# Mutations in a minibinder against a glutamine amidotransferase domain

The binder covered a surface formed by a partly hydrophobic helix, neighbouring strands and charged loops. This surface belonged to a glutamine amidotransferase type-2 domain-containing protein from Pseudomonadota.

Target: MCELFAMSARHPTTVSLSLEEFSRHGGLTGPHKDGWGIGWYEENDIRLVKERYPSASSACARFIQANPFSSSLVISHIRKATLGPVASRNCQPFVRELGGVWHCFAHNGDLPGIARDPRFRAEGFRPVGETDSEQAFCALMDALRPLWSSGPAPSLDKRTAVVSRFGAALRELGPANFLYCDGDALFAHADRRHQSDGSIRAPGMWRLARRCPAGGALAAEGLRIASDGGEQEVVLVASVPLTAEAWAPLAEGELLVARQGCVQDEPGPTSGPI

Starting binder, 78 residues: GKAMTYDELRAYVLNAGPSDAEKVVDALDAWQKDAAAKAGGDEDELAEIKDKAMDLFELMMFLRNFYLDAEDRRRRRR

The predicted pose of the binder on its target:
């Protein structure tokens, strides 16, 4: 079982993450025993730090918590510790270049049969590692590639339609909880997940949209977001609620799209496969 | 003890092994504390100190993953 987190904000904001508290909220053993990765955008770059199998005490996770970073767009992934060898190429989030921007992706769940399914055969982008999640991301990148080859960045509606069809097809293979960013928009596709009672059901993710007055902050166990000045808008998405605030569950198969800290209009469904 | 200069800290990071993460983080924290005390409240200097520390942290994370991947390749060849 994995934990997902993302943020979209109107303006860059200071973010402090306690990966240890995120692990506890998700029922994991903590980041000092679980692999983790954080991607955050800074202008045209994405910064990416990963610890594929931390020691018993993760000084790296403590550094990140004690040294907040500034960004308007963040994706984080925590993976349950495994007994086998773990390679950096298999740690999430994954990144790829398309259309001159960095695209970032993280997924929770198993996707049996994805490598044999022609809907997810990736021709222009190929996995480097061995995970189902990277295969899914490469297939998404291939599906998006025609939109990004014809000049300026594609419209949000066209991007959303592709991501929506991709999510619908992915759900036919297995639980499809994923986060995707193209440097502008955050896409969060929610599905069923393994719940603490052993059942497999929604919600797989939760959202919180919030307006912060100038100088305000959002703080809870494992998360602190502080405005650097003016009025701020943020959208948070996480595998489980991270604060006592009124987080809303996402429905099975729901796609949330956020830009600049605001949830966008609901995209229309698509009727076709990818 | 005494904090390293920035040049000494960078060299220390470049020569650290994959098991040295705690020592590197401790050195980054000590350097930041000493540099911040010398900045005397200068906001531009304080911001630069934070940026420099994050840069070296990312370098350490990259090198650590590189070395761990190399160790894994050697184990697989056996």

Structures and binding changes alike were computed from models of each complex, and none was measured. Each trial mutated the incumbent, the best design so far.

## Trial 1: arginine 75 to tyrosine

Arg75, in the binder's third helix, had no lasting target contact. The predicted effect of tyrosine was that binding became neither stronger nor weaker, and the incumbent stayed. Tyr75 also made no lasting contact, suggesting that this position contributed little.

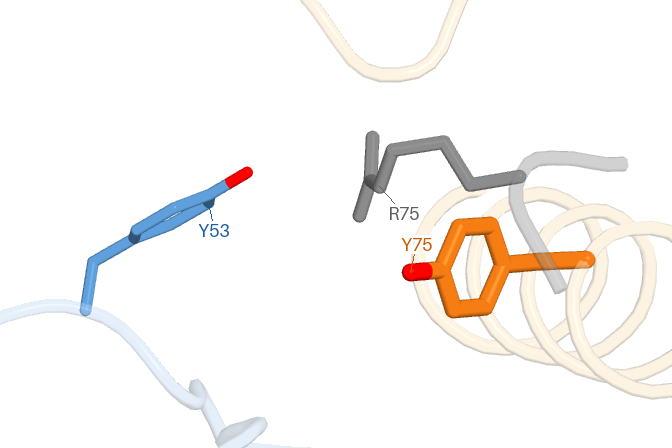
Arginine 75 to tyrosine near target Tyr53, with the old side chain gray, the new one orange and target residues blue. These views use one predicted model apiece and draw its polar contacts as dashes; some don't hold up in repeat predictions, and the text doesn't count them.

## Trial 2: leucine 28 to valine, phenylalanine 57 to leucine

Leu28, in the second helix, rested against target Phe63, while Phe57, in the third, touched target Cys60, Phe63 and Ile64. Predicted affinity decreased sharply, and the pair was dropped. The model could not place this binder reliably. Smaller side chains may have underfilled the hydrophobic patch, though neither mutation was tested alone.

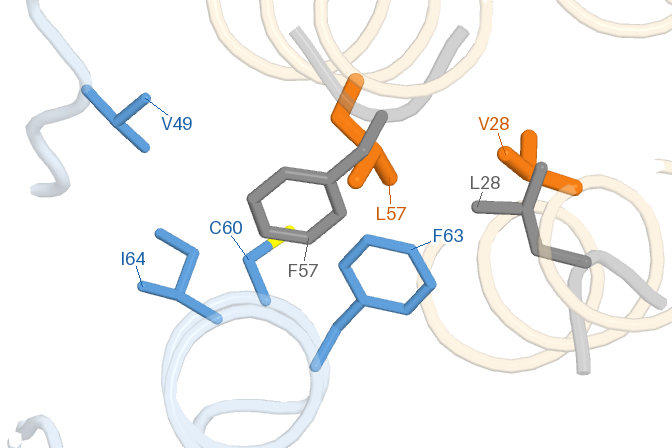
Leucine 28 to valine and phenylalanine 57 to leucine, with target Val49, Cys60, Phe63 and Ile64.

## Trial 3: arginine 64 to glutamate, leucine 68 to valine

In the third helix, Arg64 formed a salt bridge with target Glu51, and Leu68 made a backbone hydrogen bond to target Arg52. With both mutations introduced, the modelled complex was weaker, so neither was kept. Its geometry was uncertain. Glu64 may have repelled Glu51, but the valine could also have contributed.

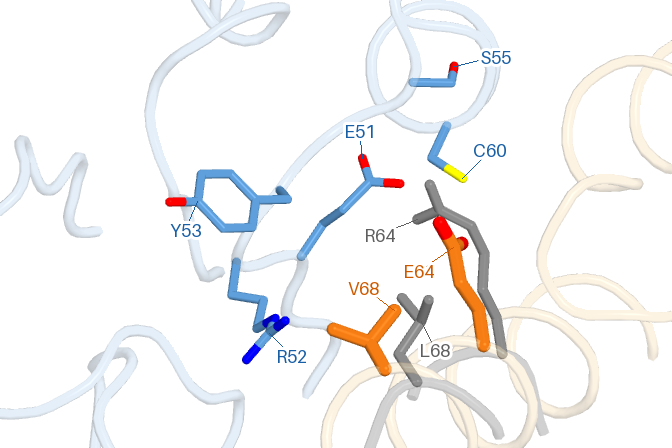
Arginine 64 to glutamate and leucine 68 to valine, with target Glu51, Arg52 and Tyr53.

## Trial 4: valine 25 to tryptophan

Val25, in the second helix, lay against target Ala59 and Phe63. The tryptophan variant came out far behind the incumbent in predicted binding. No dependable arrangement emerged, plausibly because the large ring did not fit between the helices.

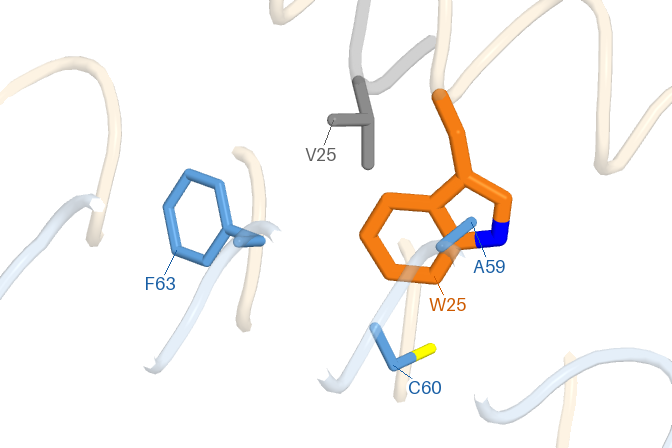
Valine 25 to tryptophan, with target Ala59, Cys60 and Phe63.

## Trial 5: alanine 70 to glutamate

Ala70, in the third helix, made no persistent target contact. The variant showed stronger predicted binding and became the incumbent. Glu70 made no such contact either, but binder Asn65 now lay against target Ser88, and binder Leu68 against target Arg52. The benefit was presumably indirect, although the Leu68 contact had also appeared in trial 1 without a gain.

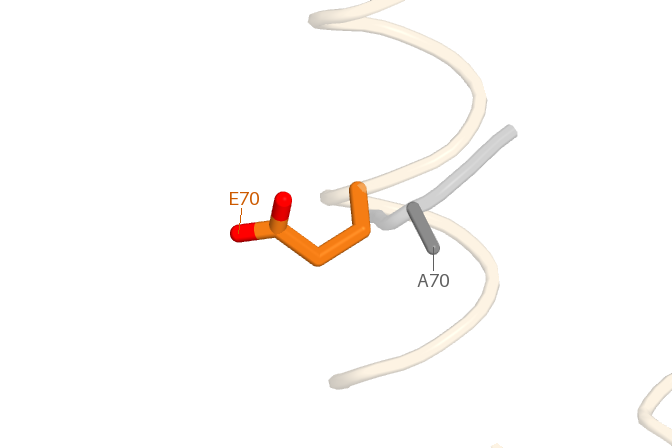
Alanine 70 to glutamate, with no target residue close enough to draw.

## Trial 6: leucine 28 to asparagine, glutamate 58 to leucine

Leu28 touched target Phe63. Glu58, in the third helix, formed a salt bridge with target Arg47 and a hydrogen bond to the backbone of target Leu48. Making both mutations lowered predicted binding, and the incumbent stayed. Asn28 still touched Phe63, while Leu58 lay against target Arg47 and Val49 without either polar bond. A polar amide may have suited Phe63 poorly, but the two effects were not separated.

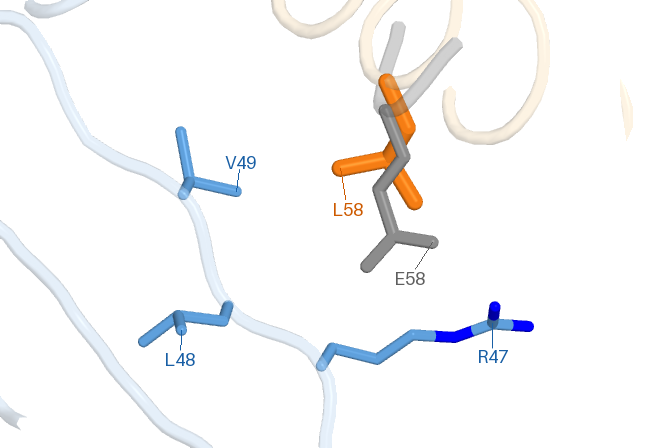
Glutamate 58 to leucine, with target Arg47, Leu48 and Val49.

## Trial 7: aspartate 69 to tyrosine

Asp69, in the third helix, hydrogen-bonded to the side chain and backbone of target Ser88. The predicted effect of tyrosine was that binding weakened greatly, and the mutation was discarded. The binder's position became uncertain. A bulky, uncharged ring probably could not reproduce the short carboxylate's bonds.

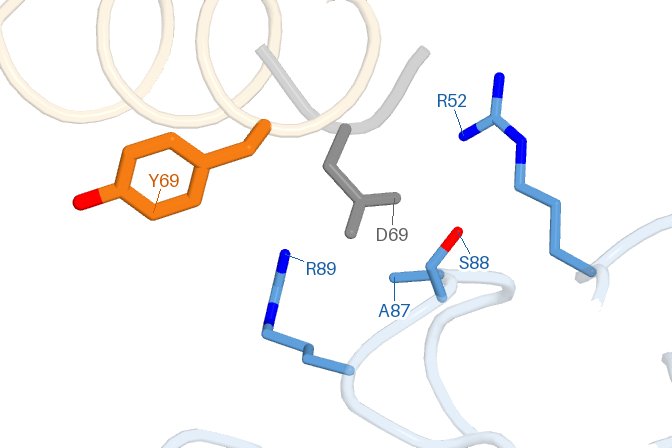
Aspartate 69 to tyrosine, with target Arg52, Ala87, Ser88 and Arg89.

## Trial 8: valine 25 to isoleucine, phenylalanine 57 to methionine

Val25 touched target Ala59 and Phe63, and Phe57 sat among target Val49, Cys60, Phe63 and Ile64. Computed affinity decreased steeply, and both mutations were dropped. The model found no convincing fit. Both replacements were hydrophobic, suggesting that shape mattered at one or both positions.

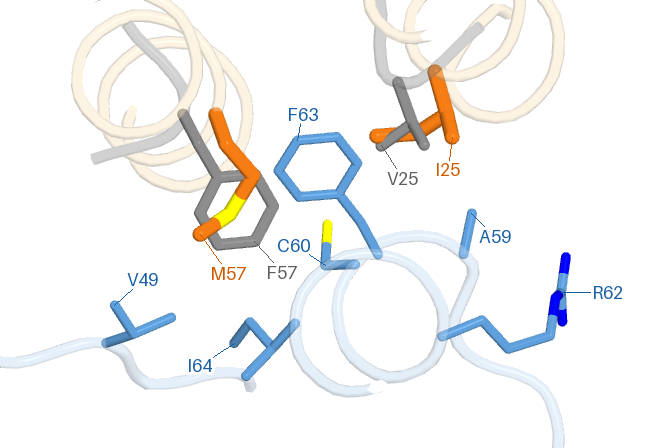
Valine 25 to isoleucine and phenylalanine 57 to methionine, with target Val49, Ala59, Cys60, Phe63 and Ile64.

## Trial 9: glutamate 22 to valine, aspartate 69 to glutamate

Glu22, in the second helix, leaned on target Ala59, and Asp69 bonded to target Ser88. With these mutations introduced, the modelled complex was far weaker, leaving the incumbent in place. The variant's contacts could not be trusted. Glu69 kept the charge but may have been too long, although Val22 could equally have been responsible.

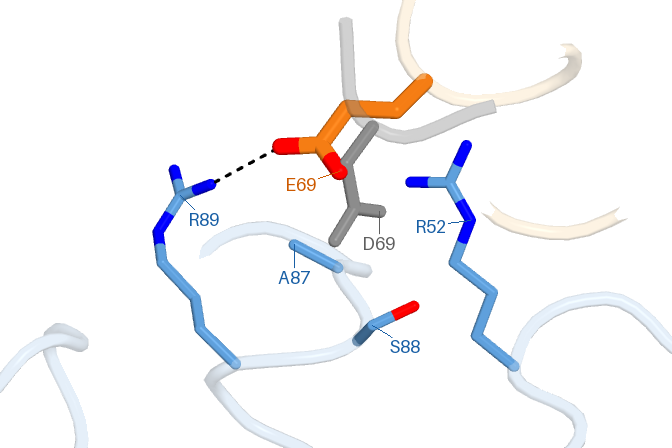
Aspartate 69 to glutamate, with target Arg52, Ala87, Ser88 and Arg89.

## Trial 10: aspartate 26 to glutamate

Asp26, in the second helix, formed a salt bridge with target Arg62. The glutamate variant came out ahead in predicted binding and replaced the incumbent. Glu26 had no lasting target contact, so the contacts did not explain the gain. Glutamate's greater helix propensity may have helped.

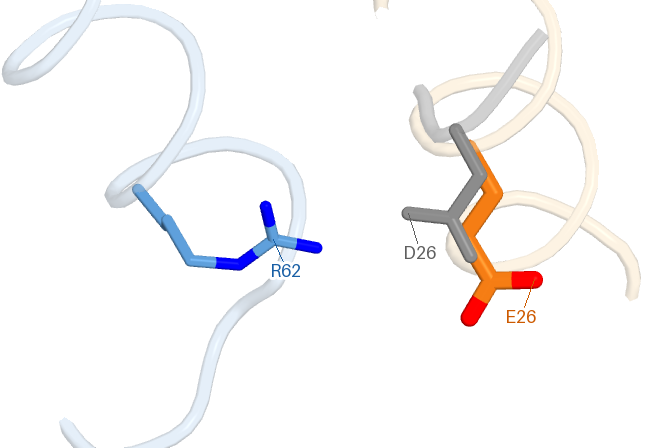
Aspartate 26 to glutamate, with target Arg62.

## Trial 11: alanine 21 to valine

Ala21, in the second helix, only grazed target Cys60. The valine variant showed much weaker predicted binding and was set aside. It could not be positioned reliably, perhaps because a branched side chain crowded a space that suited a methyl group.

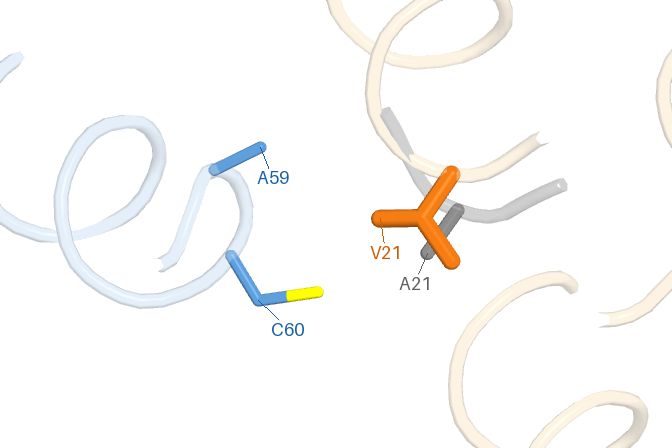
Alanine 21 to valine, with target Ala59 and Cys60.

## Trial 12: aspartate 72 to serine

Asp72, in the third helix, formed a salt bridge with target Arg52. Substituting serine sent predicted binding far down, so aspartate was retained. Ser72 held no contact, and binder Arg64, Asn65 and Asp69 lost their contacts with target Tyr53, Ser88 and Arg89, respectively. Binder Asp51 and Met54 instead met target Arg47. Removing the charge apparently loosened this end of the helix and shifted the binder.

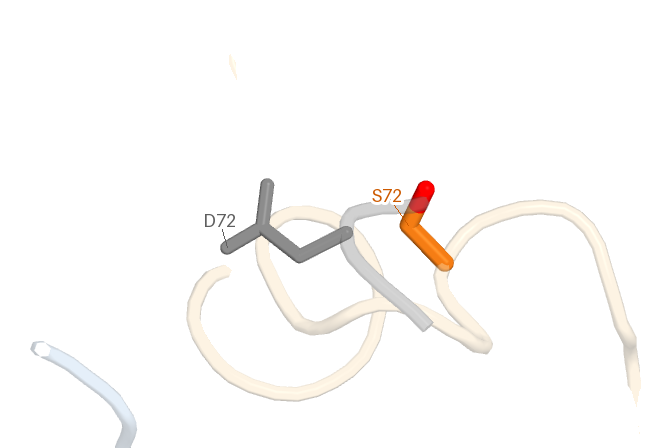
Aspartate 72 to serine, with the old binder laid onto the new pose and no target residue close enough to draw.

## Trial 13: phenylalanine 57 to tyrosine

Phe57 nestled among target Val49, Cys60, Phe63 and Ile64. The expected effect of tyrosine was that binding became far weaker, and the incumbent stayed. No credible arrangement was found. The added hydroxyl probably lacked room or a bonding partner in this hydrophobic site.

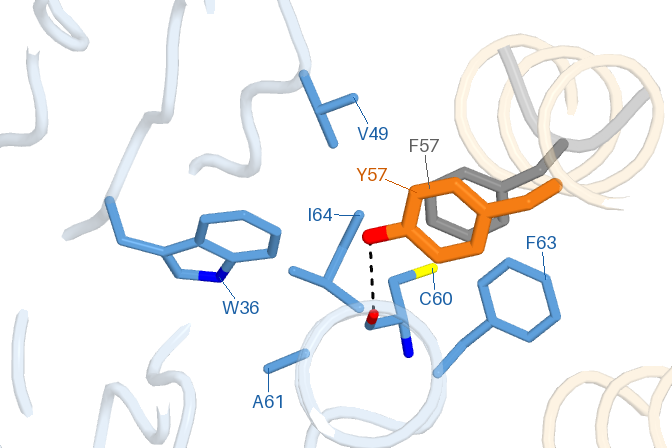
Phenylalanine 57 to tyrosine, with target Trp36, Val49, Cys60, Phe63 and Ile64.

## Trial 14: glutamate 58 to valine, leucine 68 to glutamate

Glu58 formed a salt bridge with target Arg47, while Leu68 lay against target Arg52 and Tyr53, with a backbone hydrogen bond to the former. Predicted affinity increased, and both mutations were kept. Val58 touched Arg47 without the salt bridge, and binder Met61 reached target Val49. Glu68 hydrogen-bonded to Tyr53 and paired with Arg52, which binder Asp72 released. These polar bonds may have driven the gain, but neither mutation was isolated.

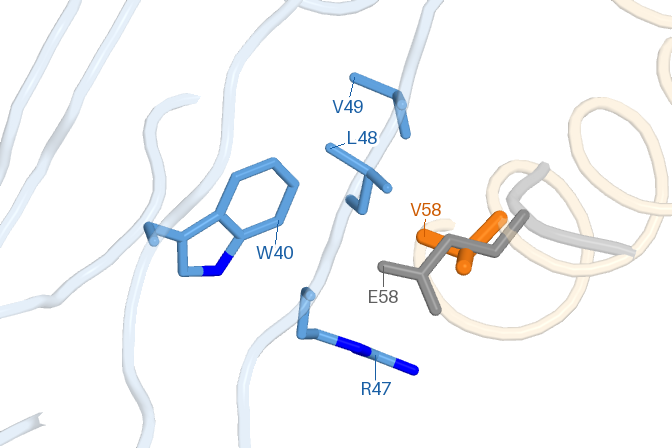
Glutamate 58 to valine, with target Trp40, Arg47, Leu48 and Val49.

## The resulting design

The best design carried Glu26, Val58, Glu68 and Glu70. Its interface was modelled with confidence, and its predicted binding far exceeded that of the starting binder.

Final binder: GKAMTYDELRAYVLNAGPSDAEKVVEALDAWQKDAAAKAGGDEDELAEIKDKAMDLFVLMMFLRNFYEDEEDRRRRRR

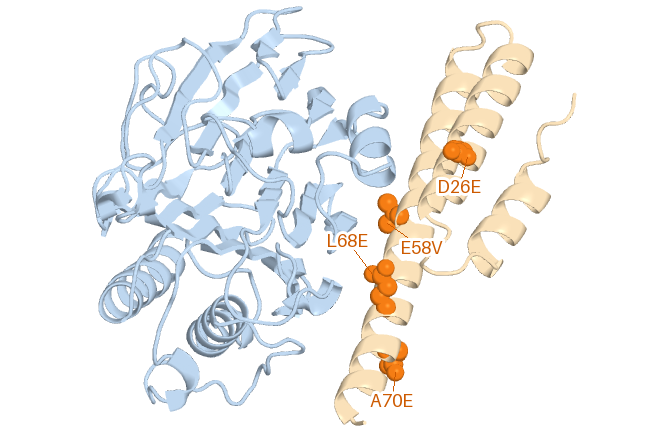
The final complex, with the target pale blue, the binder pale orange and side chains that differ from the start as orange spheres.

## What the target wants from a binder

The predictions favored a closely fitted hydrophobic group, binder Val25, Leu28 and Phe57, around target Phe63, with a small Ala21 beside it. Binder Met54 and Met61 extended this surface but were never varied. Extra bulk at 21 or 25 and a hydroxyl at 57 were strongly disfavored, and every variant replacing Leu28 or Phe57 fell behind.

Along the third helix, the predictions favored complementary charges: binder Arg64 against target Glu51, Glu68 against target Arg52, and Asp69 and Asp72 finally against target Arg89. They argued against a bulky ring at 69, a neutral serine at 72 and, less certainly, an acid at 64. Salt bridges from binder positions 26 and 58 appeared dispensable, and glutamate was favored at 26 and 70 despite making no lasting target contact.